Mutating a minibinder against a ParE-like toxin domain

The target is a ParE-like toxin domain-containing protein from Verrucomicrobiota.

Target sequence: MTIPSSGTQEFWQLYRALPLPVRMLARKNYALWSANAFHPSLHFKSIGKPNWSVRVGDHYRAVGKFTGDSFLWQWIGTHEDYNKRF

Starting binder sequence: NAFFPEGHMSMAEFFANEEDFPKQVVPYKVIKEYLKEQGVDDMSDEQKQAMLDKFLAFLSEMKEKGELEVPKEDLDTPEFRQRLKDLLEEFLAQ

Predicted structure:
């Protein structure tokens, strides 16, 4: 089952600032998430309402929330920044 | 920007319209293969991006001089990759 998803303007600004290798991996992980949000390599999990996170490789994380039947990506950044903010 | 009329954009729509992504990927793959051949496995993503930026600037220079012809379609061919590899080695020798 495919969950529709979008990104906020701020999510896309953060994404565009990422190094190309990380953007390539984010695209790959989005394809996996879209096919199966609970694919083991993603570690898609609740981190306290309303936030859910995924891994983007070892060093990056993305965060979003459900909005009705869809999902809204709100943040992407380094694992270090993730630990400081969430 | 037409990509943000509502402030949100679907994942599929954004990725389909990311203009710089396809043109960066082939030079990056050439860099990645070169680093692998040289046994370099400790560069950060930021360092790889910095190397890519410098290489792209060099390629732009070569194109302006008429020393590089960029295919209008199908950038990811063995022939173009080999040309870029030769240019990468030239760039790094400077």
């Amino acid at each position: 089952m495919t969950i529709p998803s979008s990104g906020t303007q701020e999510f896309w600004q953060l994404y565009r600032a990422l190094p190309l290798p990380v953007r390539m991996l984010a695209r790959k992980n989005y394809a996996l998430w879209s096919a199966n949000a609970f694919h083991p390599s993603l570690h898609f999990k609740s981190i306290g309402k309303p936030n859910w996170s995924v891994r983007v490789g070892d060093h990056y994380r993305a965060v979003g929330k459900f909005t009705g039947d869809s999902f809204l990506w709100q943040w992407i950044g380094t694992h270090e920044d993730y630990n400081k903010r969430f | 920007n037409a990509f943000f009329p509502e402030g949100h954009m679907s994942m599929a729509e954004f990725f389909a319209n990311e203009e710089d992504f396809p043109k960066q990927v082939v030079p990056y793959k050439v860099i990645k293969e070169y680093l692998k051949e040289q046994g370099v496995d400790d560069m950060s993503d930021e360092q790889k991006q910095a190397m890519l930026d410098k290489f792209l600037a060099f390629l732009s220079e070569m194109k302006e001089k008429g020393e590089l012809e960029v295919p209008k379609e199908d950038l990811d061919t063995p022939e173009f990759r080999q040309r870029l590899k030769d240019l990468l080695e030239e760039f790094l020798a400077q």

All structures here are modeled and nothing is measured, so read every effect on binding as a prediction.

Design 1. Here's the takeaway for D45I: predicted binding improves over the starting binder. In the binder's third helix, Ile45 rests against target Pro19 and Val22, just as Asp45 does. Those partners are nonpolar, so a branched hydrocarbon probably suits them better than a carboxylate. The gain comes even though binder Glu46 lets go of target Pro19 and Tyr60, and binder Lys48 leaves target Pro21. This becomes the parent, the design that further mutations build on and are compared with.

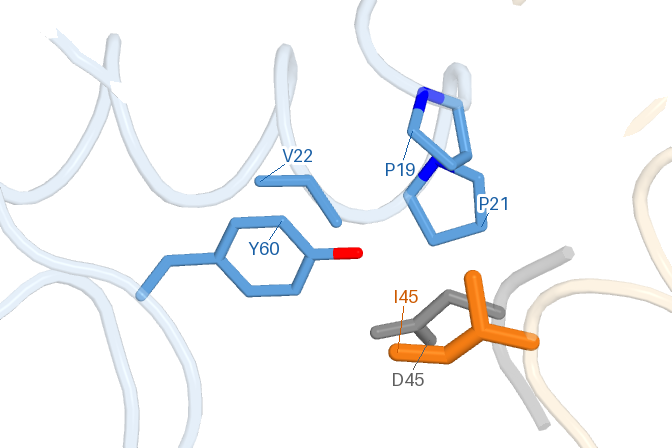
D45I beside target Pro19, Pro21, Val22 and Tyr60, with the old side chain gray, the new one orange and target residues blue. The close-ups each come from a single predicted structure, whose polar contacts are dashed; some don't hold up in repeat predictions, and the text doesn't count them.

Design 2. The modeled effect of F21M on target engagement is a large drop. Phe21, in the binder's second helix, lies against target Leu20, Arg23, Met24 and Arg27. Methionine reaches the same residues, so the contacts alone don't explain the loss. A flat, rigid ring may fit among these long side chains better than a flexible thioether. Phe21 stays.

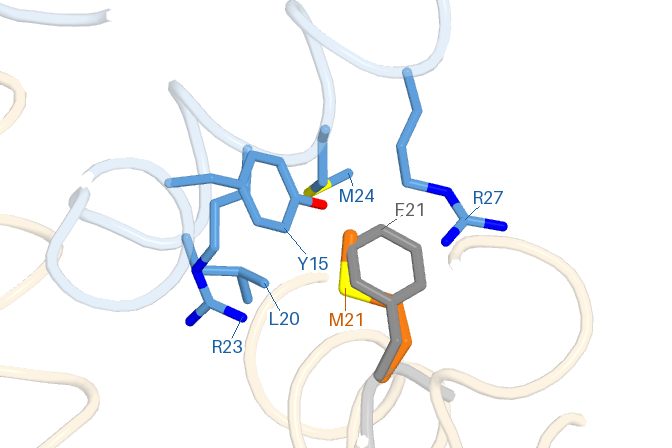
F21M with target Leu20, Arg23, Met24 and Arg27.

Design 3. There is reason to expect that L87F makes binding neither stronger nor weaker. Neither leucine nor phenylalanine at this site in the binder's fourth helix keeps in contact with the target. The parent is unchanged.

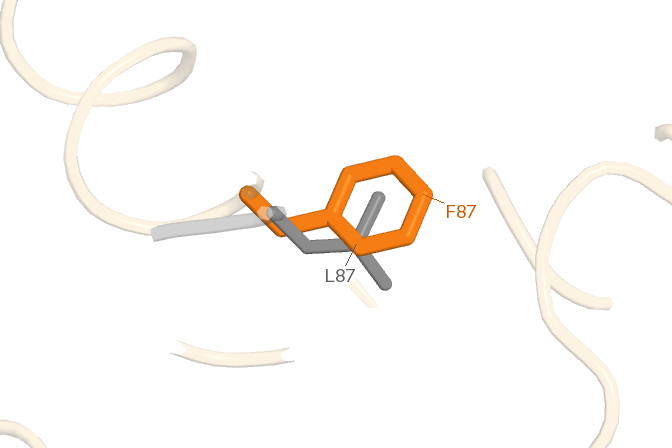
L87F, with no target residue near enough to show.

Design 4. For F21L, the takeaway is that predicted binding deteriorates sharply. Leucine keeps only target Arg27, giving up the ring's contacts with Leu20, Arg23 and Met24. Binder Met9 picks up packing on target Trp12, but the mutation is dropped. Together with the methionine result, this suggests that being hydrophobic isn't enough at position 21.

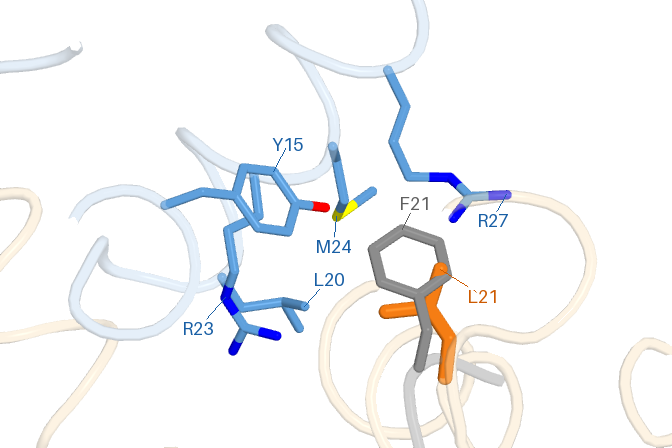
F21L with target Leu20, Arg23, Met24 and Arg27.

Design 5. With Y28K, computed target engagement falls far below the parent's. Tyr28, in the second helix, covers target Leu20, Pro21 and Met24. The lysine variant can't be placed on the target reliably, so its contacts are unknown. Plausibly a slender, charged side chain is a poor cover for that greasy patch. Tyr28 is kept.

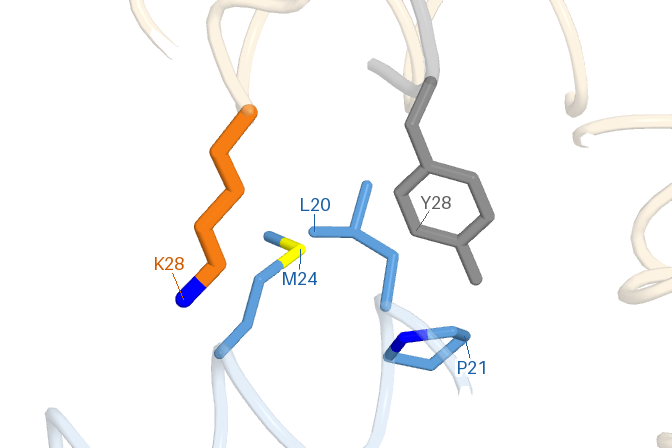
Y28K overlaid on the parent's pose, by target Leu20, Pro21 and Met24.

Design 6. Expect E18D with F21V to make binding much weaker. Glu18, in a binder loop, forms salt bridges with target Arg23 and Arg27, and both packs against and hydrogen bonds to target Tyr15. The shorter aspartate holds only Arg27, while Val21 touches only target Leu20. Binder Phe14, Val25 and Tyr28 also lose some packing, though Met9 gains some. Either shortening could be responsible, and neither is kept.

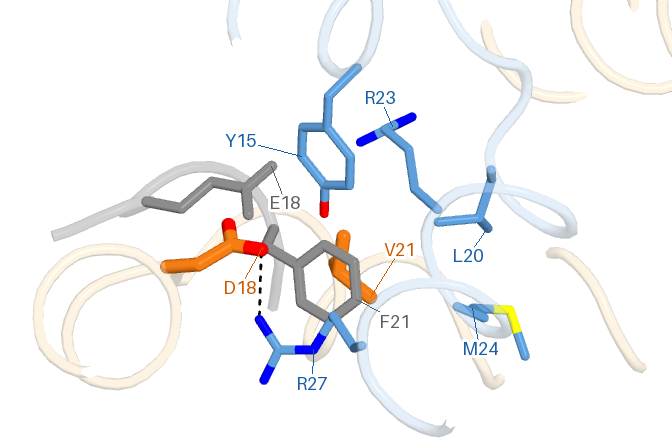
E18D and F21V with target Tyr15, Leu20, Arg23, Met24 and Arg27.

Design 7. The upshot of F14T with Q49T is that predicted binding deteriorates badly. Phe14, in the first helix, spans target Trp12, Tyr15 and Arg16, whereas threonine reaches only Trp12. In the third helix, Thr49 still touches target Pro19 but lacks Gln49's hydrogen bond to the backbone of target Leu20. Binder Ile45 also slips off target Val22. Both replacements look too short, though their effects can't be separated. The parent stands.

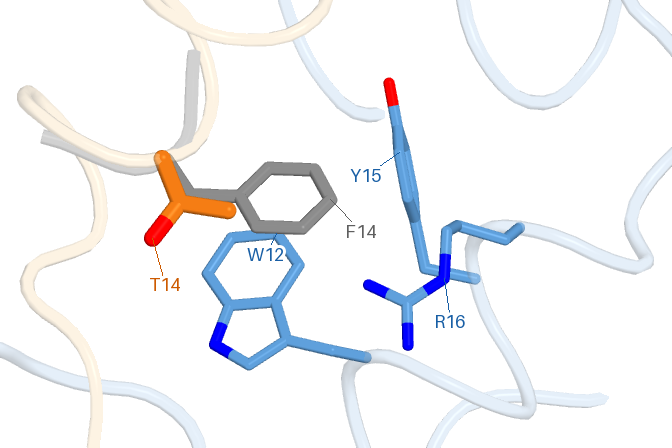
F14T with target Trp12, Tyr15 and Arg16.

Design 8. The modeled effect of P5A with Q49N is reduced engagement. Binder loop position 5 has no lasting target contact either way. Asn49 preserves the Pro19 packing and the bond to Leu20's backbone, and adds target Pro21, so the contacts offer no clear explanation. The shorter amide might strain the fit, or losing proline might loosen the loop. Both mutations are left behind.

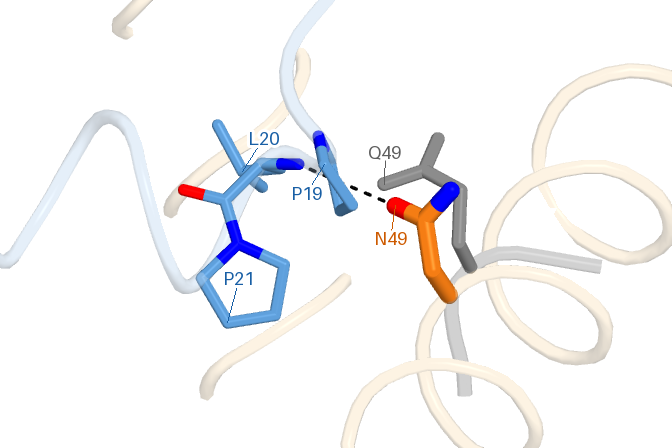
Q49N with target Pro19, Leu20 and Pro21.

Design 9. There is reason to expect that F4L leaves binding about where it is. In the parent, this residue in the binder's N-terminal loop only grazes target Gln9, and leucine makes no persistent contact. The ring seems to contribute little, and the parent carries on as it is.

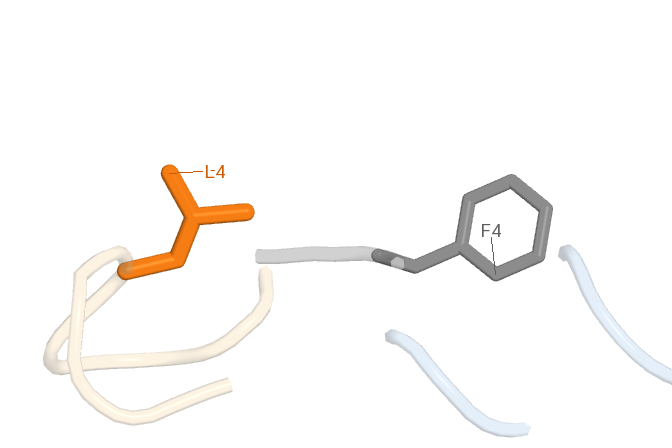
F4L with the parent overlaid on the new pose and no target residue in range.

Design 10. Here's the takeaway for F14Y with V26A: predicted binding improves. Tyr14 retains phenylalanine's packing on target Trp12, Tyr15 and Arg16, and adds a hydrogen bond to Arg16. Position 26, in the second helix, stays off the target as valine or alanine. A ring with an added hydroxyl is an appealing explanation, but neither mutation is tested alone. Both go into the new parent.

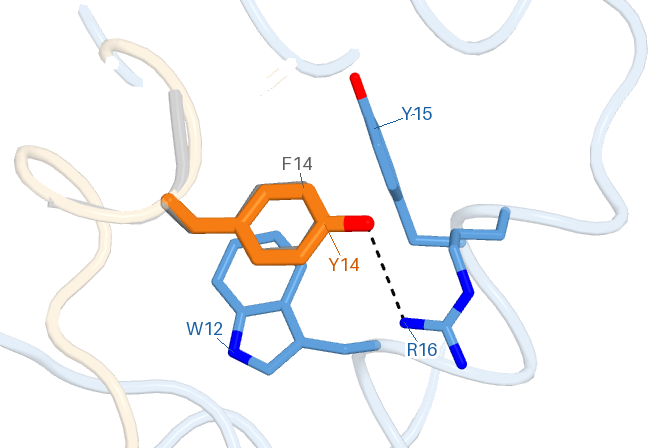
F14Y with target Trp12, Tyr15 and Arg16.

Design 11. With K23Y and L92V, computed engagement is comparable to the parent's. These binder positions, in the second and fourth helices, have no steady hold on the target before or after, which probably explains the indifference. Neither mutation is adopted.

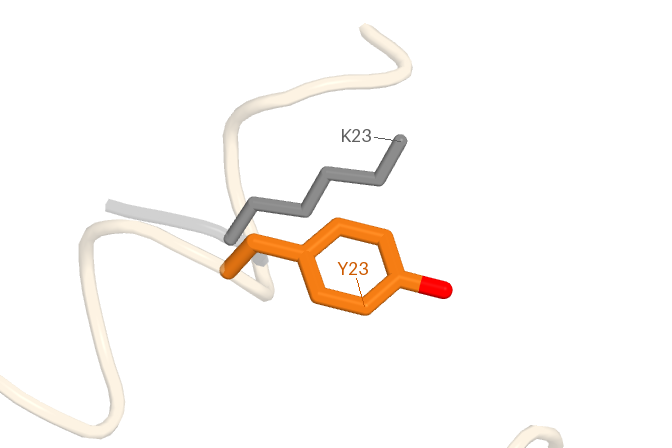
K23Y, with no target residue close enough to draw.

Design 12. Expect I31L with E73K to make binding neither stronger nor weaker. One swaps isomers in the second helix and the other reverses a charge in a loop, but old and new side chains all stay clear of the target. The parent remains.

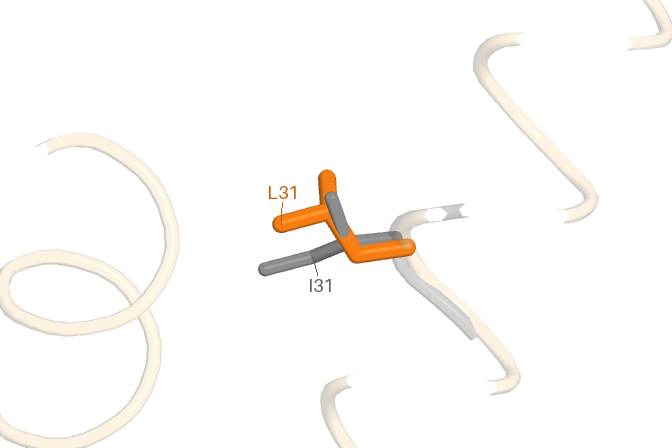
I31L, with no target residue in range.

Design 13. The takeaway for E89L is that predicted binding holds steady. The new leucine in the fourth helix finds no target surface to cover, and the glutamate has no partner there to lose. It isn't carried forward.

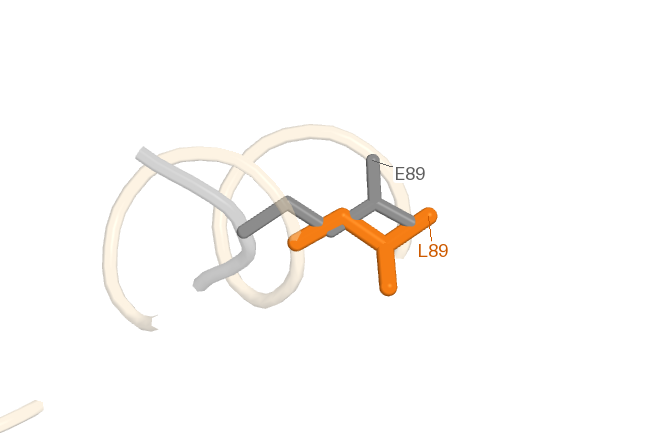
E89L, with no target residue near enough to show.

Design 14. The modeled effect of Y14R with Q49F is a steep fall in engagement. No trustworthy pose emerges, so only the parent's contacts can guide us. Arginine would replace Tyr14's ring with a positive charge beside target Arg16, and phenylalanine's side chain can't reproduce Gln49's hydrogen bond to the target backbone. Either could do the damage, and both are discarded.

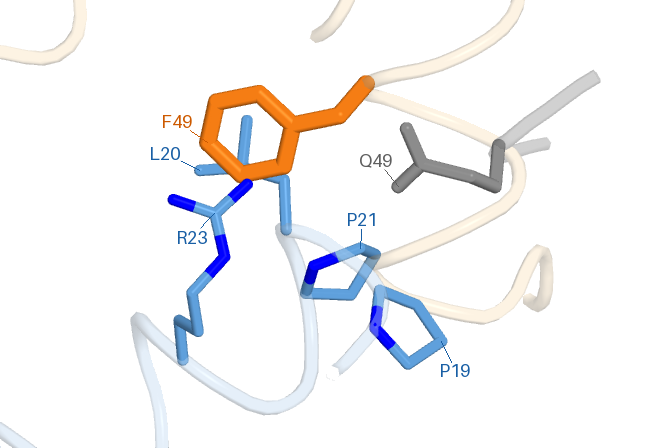
Q49F overlaid on the parent's pose, by target Pro19, Leu20, Pro21 and Arg23.

Design 15. There is reason to expect that Y14W with F15Q makes binding far weaker. Trp14 still lies on target Trp12 and Tyr15 but loses Arg16 altogether. Next door, Phe15 packs against target Trp12, Tyr15, Arg27 and Tyr30, with a backbone hydrogen bond to Arg27. Glutamine retains only the Arg27 packing. Binder Met11 also loses its backbone pairing with target Ser5. Stripping a ring from this aromatic cluster is a likely cost, though tryptophan may share the blame. The parent keeps Tyr14 and Phe15.

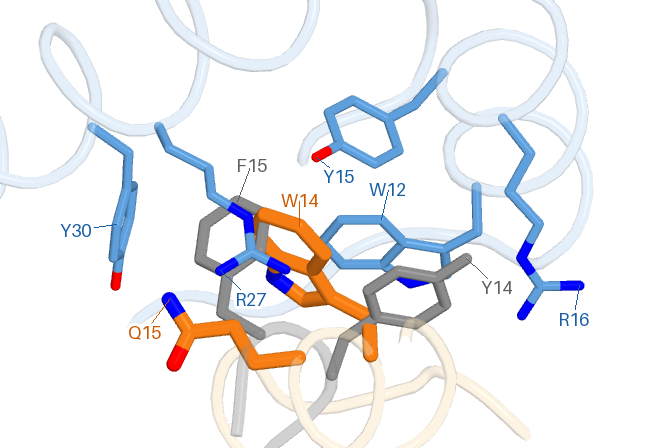
Y14W and F15Q with target Trp12, Tyr15, Arg16, Arg27 and Tyr30.

Design 16. For N1L with F21Q, the upshot is that predicted binding deteriorates severely. The binder's first residue is off the interface in both forms. Gln21 trades all of the ring's packing for a hydrogen bond to target Arg27. Hydrogen bonds from binder Tyr14, Phe15 and Gln24 to target Arg16, Arg27 and Arg23, respectively, also disappear. Given the earlier single mutations, position 21 is the likelier cause. Neither change is retained.

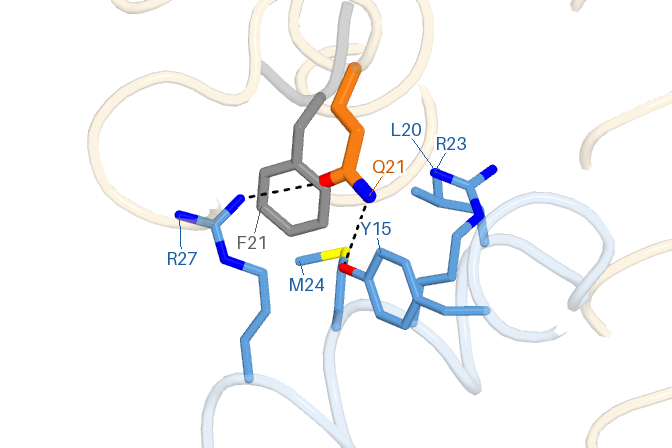
F21Q with target Leu20, Arg23, Met24 and Arg27.

Design 17. With H8R, computed engagement stays close to the parent's. His8, in the N-terminal loop, touches target Thr8 and Leu72, while arginine touches only Leu72. The Thr8 contact appears dispensable, but with no clear gain His8 stays.

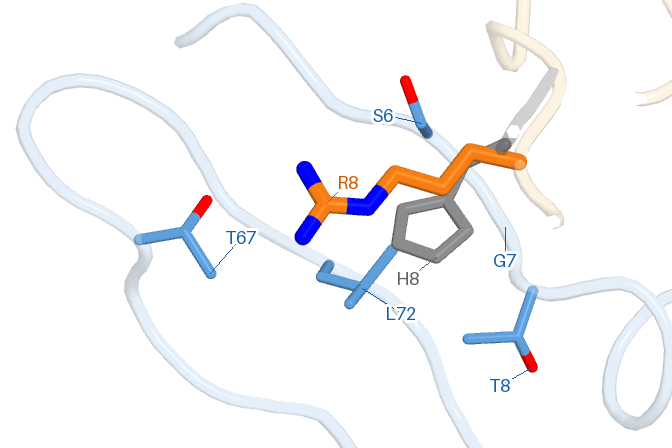
H8R with target Ser6, Gly7, Thr8 and Leu72.

Design 18. Expect A12E to make binding much weaker. Ala12, in the first helix, just brushes target Tyr30. Glutamate packs against that tyrosine and hydrogen bonds to it, while binder Val25 loses target Leu20. The added contacts don't account for the drop. Perhaps partly burying a charge is costly, or the larger side chain nudges the binder out of place. Ala12 is kept.

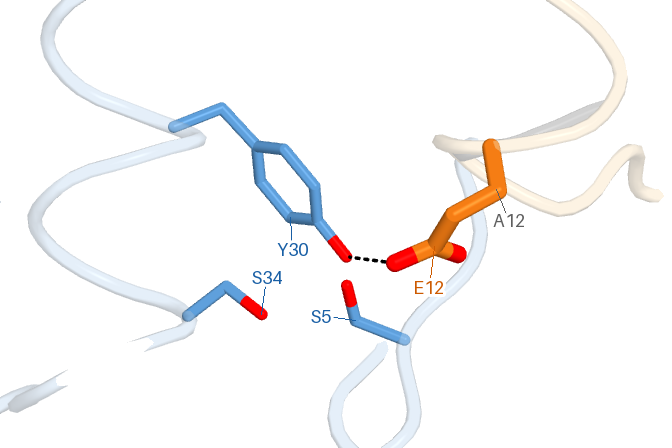
A12E with target Ser5, Tyr30 and Ser34.

The best design overall is design 10, which carries F14Y, V26A and D45I. It is predicted to bind better than the starting binder, and its interface is modeled with confidence.

Final binder sequence: NAFFPEGHMSMAEYFANEEDFPKQVAPYKVIKEYLKEQGVDDMSIEQKQAMLDKFLAFLSEMKEKGELEVPKEDLDTPEFRQRLKDLLEEFLAQ

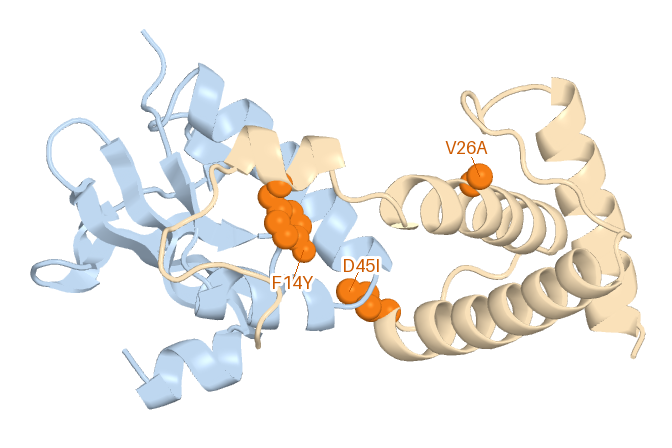
The whole final complex, with the target pale blue, the binder pale orange and side chains that differ from the start as orange spheres.

So what does this target want? The predictions favor aromatic binder residues along its helical face: Phe21 among target Leu20, Arg23, Met24 and Arg27, and Tyr28 over target Leu20, Pro21 and Met24. They also favor nonpolar Ile45 against target Pro19 and Val22. With less certainty, because these positions change only in pairs, they favor binder Tyr14 and Phe15 around target Trp12 and Tyr15, a glutamate at 18 long enough to reach target Arg23 and Arg27, and Gln49 bonding to the backbone of target Leu20. Binder Met9 and Met11 pair with the target's N-terminal strand, and Met11 packs into its aromatic residues, but neither is tested.

The models argue against giving up the ring at binder position 21, putting lysine at 28, or replacing the small Ala12 with glutamate, even for an extra hydrogen bond. Mutations confined to positions off the interface bring little predicted change.